# Mutations in a minibinder directed at a MarR family regulator

The starting design is a 64-residue minibinder that lays its first helix along its target, a MarR family transcriptional regulator. Every structure described here is a model, and every binding outcome is a prediction drawn from those models, not a measurement.

Target sequence: MAACACSSIRKAARAVTELYDGILKPSGLRVTQFALLHVLASAGSTTITRLGQILVIDRTTMTRNLKPLVNQGLITIEAGQDQRTRVVTLTPSGREALAKALPLWEKAQTRVVEGLGRQRWSTLLADLSAVMALARLE

Starting design: SEEEKNKELAIAIYRSQIRFLVRFAGNKSKEEIRREFRNYLSVFGFPPGFEEEVEKVFEEIINQ

The binder's first helix runs from the target's Arg95, past Leu102 and Trp105, to Val113 and Arg118. Phe44, on the binder's second helix, adds a separate contact. Each variant is built on the working design, the best so far.

## Tryptophan in place of Phe44

The binder's Phe44 rests against the target's Val39, Ser42 and Ile54. With tryptophan there, the variant ties with the working design on predicted affinity and is set aside. The larger ring keeps Val39 and Ile54 but leaves target Ser42 to binder Tyr14, apparently an even trade.

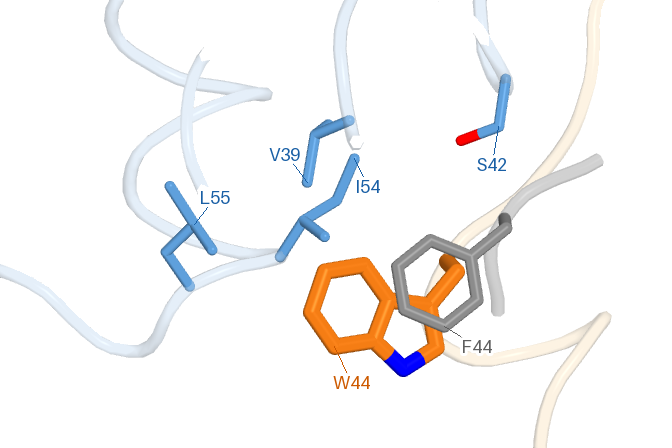
Tryptophan (orange) in place of Phe44 (gray), with target Val39, Ser42, Ile54 and Leu55 in blue. Here and below, any dashes link polar atoms that lie close in one sampled model; the text follows the consensus of the predictions, so the two can differ.

## Leucine in place of Phe20

Phe20, in the binder's first helix, lies against target Trp105, Glu106 and Gln109. Leucine here amounts to a large upgrade to predicted binding and is carried forward. It touches only Gln109, but the binder shifts, bringing its Asn6 and Ala10 onto target Ala41 and its Phe44 off target Val39. The bulky ring may have kept the helix from a better seat.

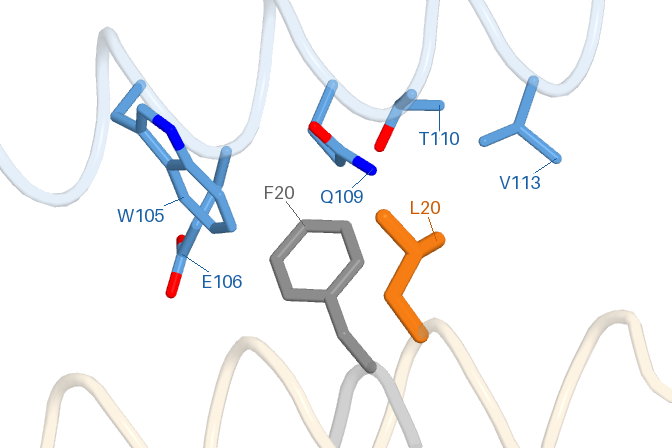
Leucine in place of Phe20, near target Trp105, Glu106, Gln109 and Val113.

## Alanine in place of Glu2, lysine in place of Pro48

The binder's Glu2 forms a salt bridge with target Arg95, while its loop residue Pro48 grazes target Ala43 and Ile54. By the model's reckoning, this variant is a weaker binder than the working design, and it is dropped. Lys48 makes a backbone hydrogen bond with target Ser42, but Ala2 cannot pair with the arginine. Either the lost charge or a more flexible loop could be responsible.

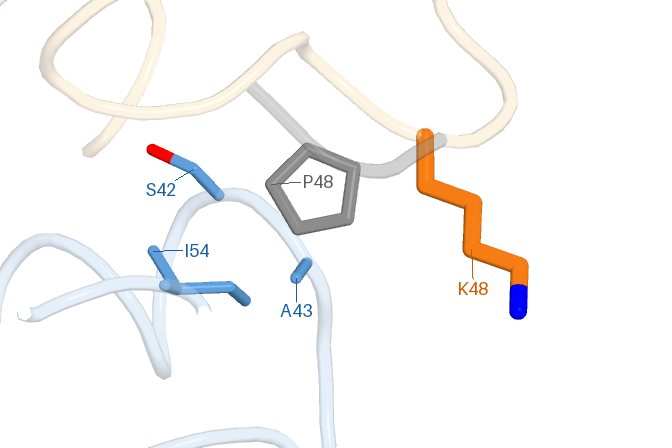
Lysine in place of Pro48, near target Ser42, Ala43 and Ile54.

## Valine in place of Leu9, methionine in place of Phe24

In the binder's first helix, Leu9 meets target Arg95, Leu98 and Ala99, and Phe24 meets target Val113, Glu114 and Arg118. The doubly mutated form is predicted to perform better and becomes the working design. Both residues keep their partners, Met24 adds target Gly117, and binder Asn6 reaches target Leu90. Slimmer side chains may let the helix settle closer, though neither mutation can be credited alone.

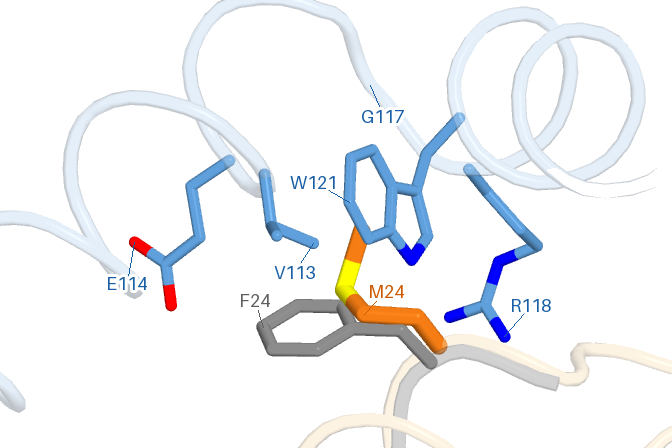
Methionine in place of Phe24, near target Val113, Glu114, Gly117 and Arg118.

## Leucine in place of Lys5

The binder's Lys5 leans on target Arg95, placing two positive charges close together. In the presence of leucine, predicted binding appears unaffected, so lysine stays. Leucine keeps the contact without the charge, suggesting that the repulsion costs little.

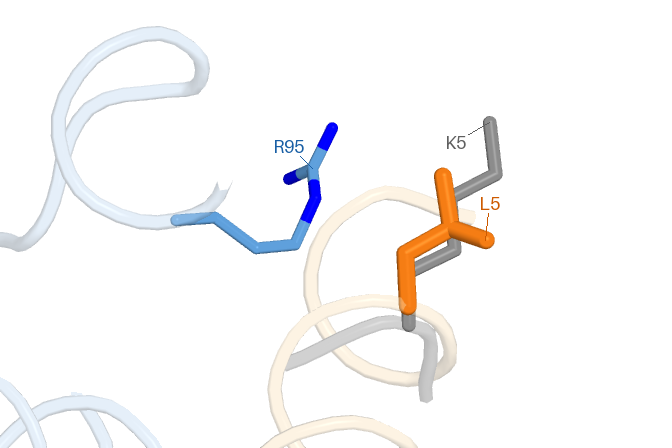
Leucine in place of Lys5, beside target Arg95.

## Glutamate in place of Ala10, threonine in place of Pro48

The binder's Ala10 sits against target Ala41 and Ser42 and makes a backbone hydrogen bond to His38; its Pro48 now only brushes target Arg50. Judged against the working design, this variant's predicted hold is far looser, and it is discarded. No reliable placement emerges, so its contacts cannot be read. A long, charged side chain probably fits poorly in alanine's snug site, although the threonine may contribute.

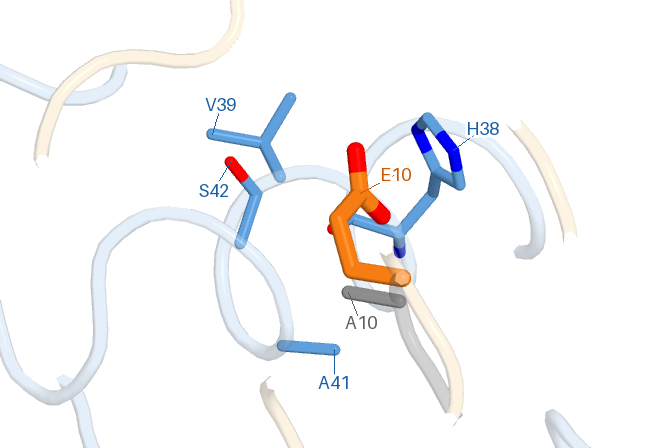
Glutamate in place of Ala10, near target His38, Ala41 and Ser42.

## Leucine in place of Ala12

Ala12, in the binder's first helix, just reaches target Leu102. The leucine variant matches the working design on predicted affinity and is not kept. Its contact is equally faint, so this position probably faces mostly away from the target.

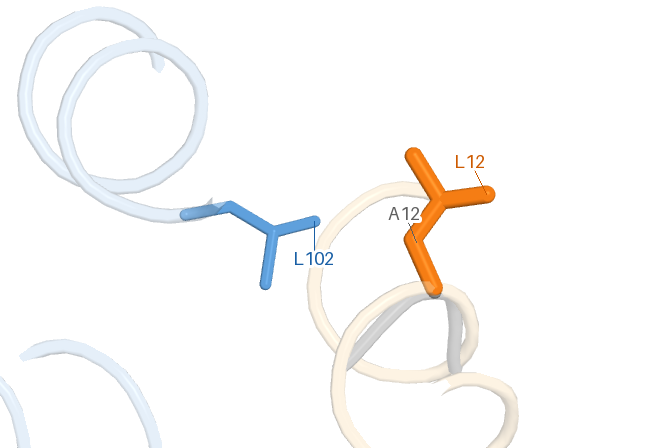
Leucine in place of Ala12, near target Leu102.

## Aspartate in place of Glu2, methionine in place of Phe50

The binder's Glu2 pairs with target Arg95, and its loop residue Phe50 lies on target Ser42. Together, these mutations are a large upgrade to computed binding, and both enter the working design. Each keeps its contact, while binder Tyr14 packs against target Ser42, Pro48 gains a backbone hydrogen bond to that serine, and Met24 reaches target Trp121. Flexible methionine may let the loop nestle closer, but its effect is not isolated.

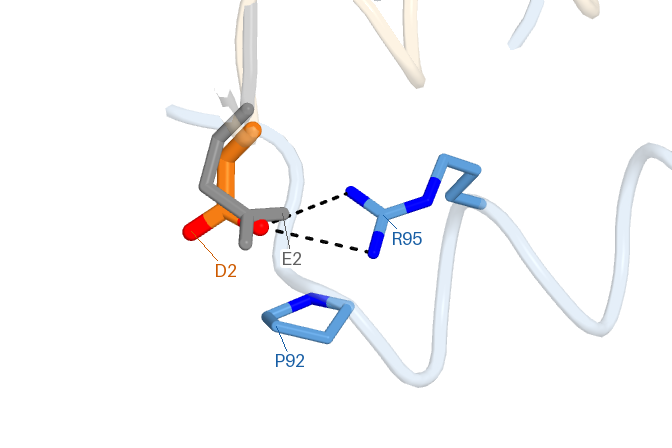
Aspartate in place of Glu2, near target Pro92 and Arg95.

## Glutamate in place of Asp2, leucine in place of Val9

The binder's Asp2 pairs with target Arg95, and its Val9 contacts target Arg95, Leu98 and Ala99. The model rates this double reversion a weaker binder than the working design, which stands. Local contacts survive, but farther along, binder Arg23 loses its backbone hydrogen bond to target Arg118 and Met24 leaves target Trp121. The longer side chains may tilt the helix.

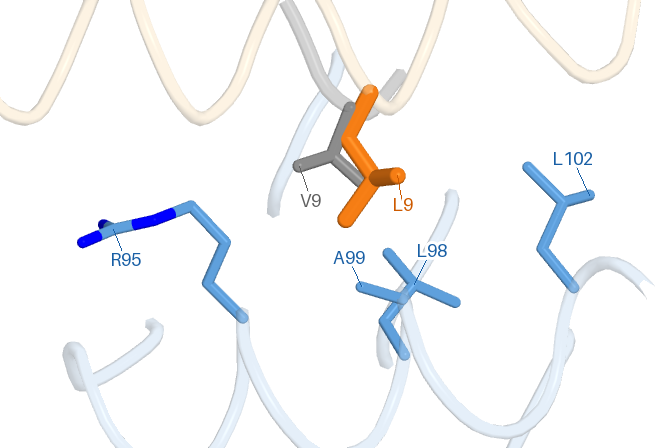
Leucine in place of Val9, near target Arg95, Leu98, Ala99 and Leu102.

## Isoleucine in place of Glu36, aspartate in place of Asn39

In the binder's second helix, Glu36 has no consistent partner and Asn39 skims target Ser129. This form is predicted to perform worse and is dropped. Ile36 grazes target Ser122 and Leu125, and Asp39 meets target Leu125, Ala126 and Ser129. However, binder Arg23, Lys28 and Val43 lose hydrogen bonds to target Arg118, Ser122 and Arg136, respectively, which may outweigh the added packing.

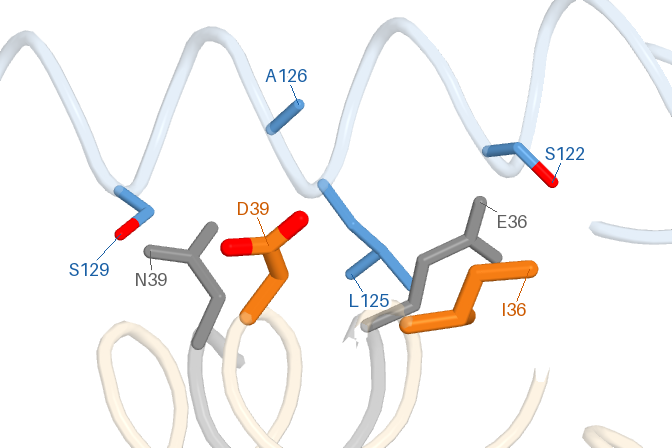
Isoleucine in place of Glu36 and aspartate in place of Asn39, with the old binder overlaid on the new pose near target Ser122, Leu125 and Ser129.

## Glutamate in place of Asp2, aspartate in place of Asn39

The binder's Asp2 pairs with target Arg95, while its Asn39 scarcely meets target Ser129. With both mutations, modeled binding appears unaffected, and the working design is unchanged. Glu2 keeps the salt bridge and Asp39 finds no lasting partner. Unless their effects cancel, both are near neutral, which points to Leu9 and Ile36 in the preceding losses and to Met50 in the earlier gain.

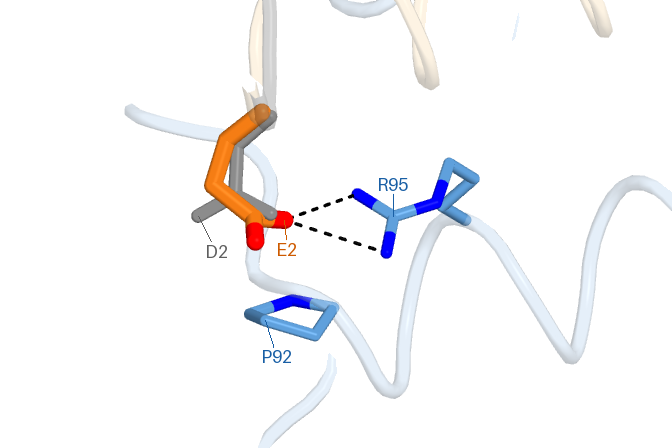
Glutamate in place of Asp2, near target Pro92 and Arg95.

## Isoleucine in place of Ser42

The binder's own Ser42, in its second helix, lightly touches target Arg136. With isoleucine, the predicted hold is much looser, so serine stays. Ile42 meets target Ser129 and binder Gln17 gains a hydrogen bond to target Gln109, but binder Ile13 leaves target Leu98 and Tyr14 loses its hydrogen bond and packing with target Ser42. The branched side chain seems to pull the binder out of position.

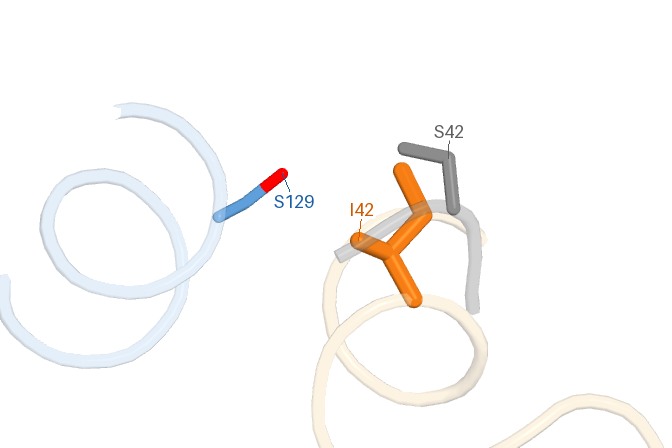
Isoleucine in place of binder Ser42, with the old binder overlaid on the new pose near target Ser129.

## Glutamate in place of Asp2, isoleucine in place of Ser42

The binder's Asp2 pairs with target Arg95, and its Ser42 skirts target Arg136. This variant loses heavily on predicted affinity and is discarded. The salt bridge persists, Ile42 again meets target Ser129, and binder Ile13 and Tyr14 lose the same contacts. The isoleucine is probably sufficient explanation.

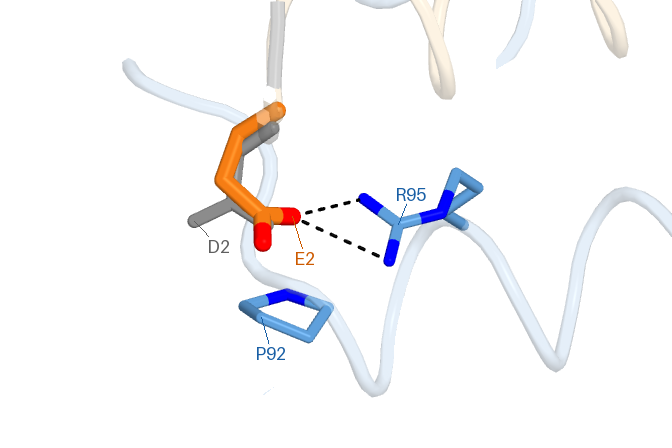
Glutamate in place of Asp2, beside target Pro92 and Arg95.

## Proline in place of Lys5, isoleucine in place of Ser42

The binder's Lys5 rests on target Arg95, and its Ser42 brushes target Arg136. The pair is a large downgrade to predicted binding and is not kept. Pro5 still touches the arginine, but Ile42 moves onto target Ser129, binder Tyr14 leaves target Ser42, and Leu20 leaves target Gln109. Because isoleucine alone does comparable harm, little can be inferred about proline.

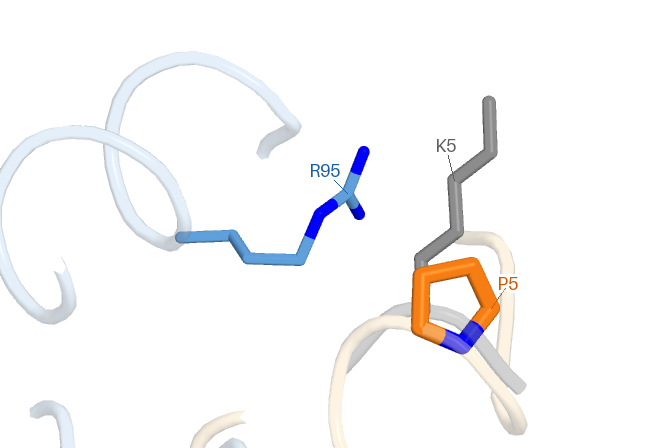
Proline in place of Lys5, beside target Arg95.

## Valine in place of Asn6

Asn6, in the binder's first helix, sits against target Ala41 and Leu90 and hydrogen-bonds to Arg95. By the model's reckoning, the valine variant is a far weaker binder, and asparagine remains. Valine touches all three residues but cannot make the side-chain hydrogen bond, and binder Arg23 and Met24 lose their respective links to target Arg118 and Trp121. The polar amide likely anchors the helix.

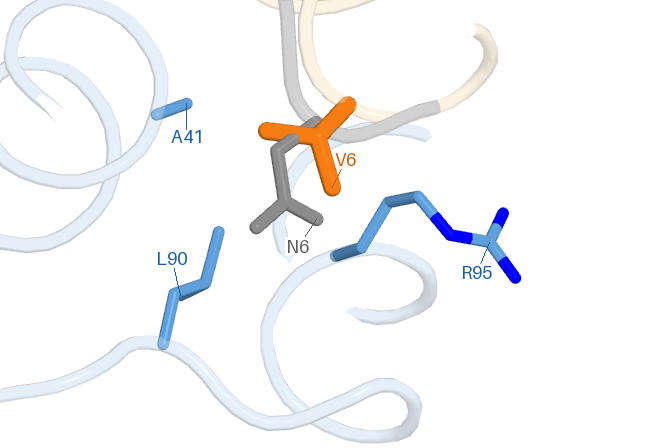
Valine in place of Asn6, near target Ala41, Leu90 and Arg95.

## Proline in place of Lys5, aspartate in place of Asn39

The binder's Lys5 lies along target Arg95, and its Asn39 grazes target Ser129. This form performs far worse in the model and is dropped. Pro5 touches Arg95 and Asp39 has no regular partner, while binder Asp2 loses its salt bridge and Tyr40 leaves target Leu125. Since Asp39 was tolerated earlier, proline is the likelier cause, perhaps by distorting the start of the helix.

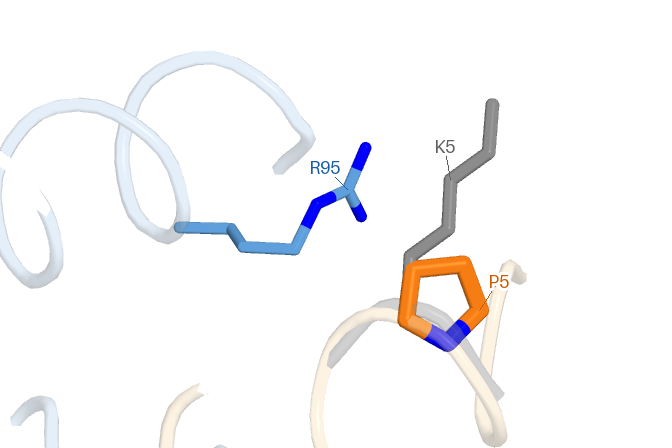
Proline in place of Lys5, next to target Arg95.

## Glutamate in place of Tyr40

Tyr40, in the binder's second helix, rests on target Leu125. In the presence of glutamate, predicted binding appears diminished, so tyrosine stays. Glu40 still reaches the leucine, but binder Arg23 and Lys28 lose hydrogen bonds and Met24 leaves target Trp121. A carboxylate probably suits this nonpolar surface less well than a ring.

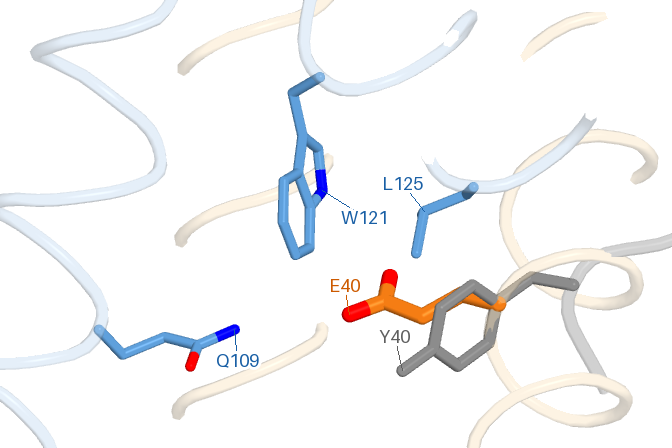
Glutamate in place of Tyr40, with the old binder overlaid on the new pose near target Gln109, Trp121 and Leu125.

## Valine in place of Ile33, proline in place of Gly49

The binder's Ile33, in its second helix, has no regular target contact, and its loop residue Gly49 skims target Ser42 and Ala43. This variant's predicted hold is looser, and it is set aside. Val33 stays clear of the target and Pro49 meets Ala43, but binder Pro48 loses its backbone hydrogen bond to target Ser42. The loop may need glycine's freedom, though valine could also disturb the binder's own packing.

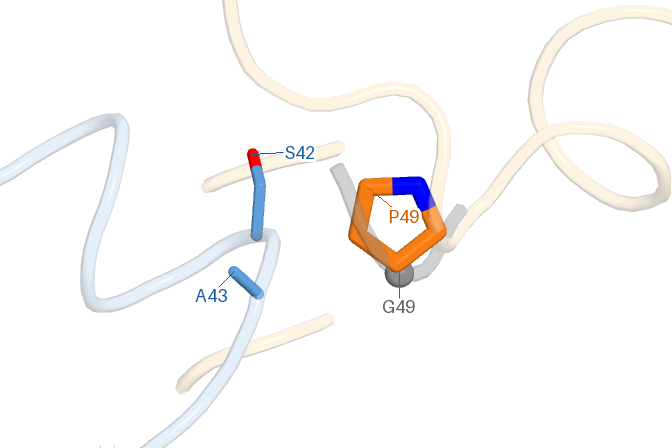
Proline in place of Gly49, near target Ser42 and Ala43.

## Glutamate in place of Gln17, aspartate in place of Pro48

The binder's Gln17 lies on target Trp105, while its Pro48 fits against target Ser42, Ala43 and Ile54, with backbone hydrogen bonds to the first two. The variant loses on predicted affinity and is not kept. Glu17 retains the tryptophan contact, whereas Asp48 trades proline's contacts for a salt bridge with target Arg50. That may be a poor exchange, although charge beside the tryptophan could also be costly.

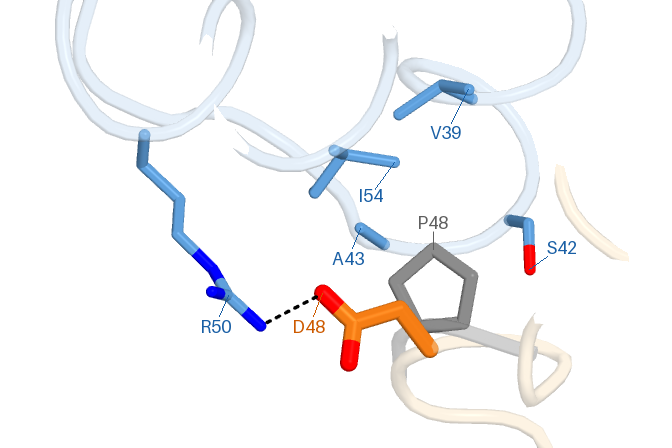
Aspartate in place of Pro48, near target Ser42, Ala43, Arg50 and Ile54.

## The best design

The best design carries Asp2, Val9, Leu20, Met24 and Met50. It is predicted to bind far better than the starting design, with a confidently modeled interface.

Final design: SDEEKNKEVAIAIYRSQIRLLVRMAGNKSKEEIRREFRNYLSVFGFPPGMEEEVEKVFEEIINQ

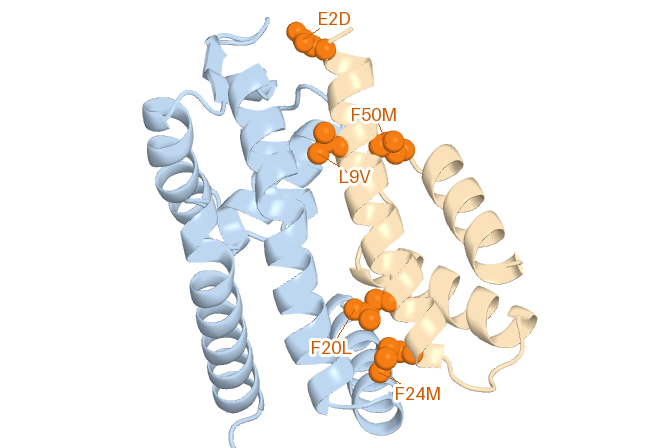
The final complex, with the target pale blue, the binder pale orange and side chains that differ from the start as orange spheres.

## What the predictions favor

The binder's first helix carries most of the interface. Around target Arg95, the predictions favor an acidic residue at binder position 2 and a hydrogen-bonding asparagine at 6. They favor compact side chains at 9 and 10, with Ile13 against the target's nonpolar patch of Phe34, Leu98, Leu102 and Trp105. Leucine is preferred to phenylalanine at 20, and methionine at 24 reaches target Trp121.

On the binder's second helix, Tyr40, Val43 and Phe44 cover target Leu125, Leu128, Ser129 and Met132. Binder Tyr14, Pro48 and Met50 gather around target Ser42. Added nonpolar bulk at binder position 5 or 12 brings no predicted gain.

The predictions disfavor valine at binder position 6, glutamate at 40 and isoleucine at 42. From paired mutations, and so less certainly, they also disfavor proline at 5 or 49, glutamate at 10, isoleucine at 36 and replacement of Pro48.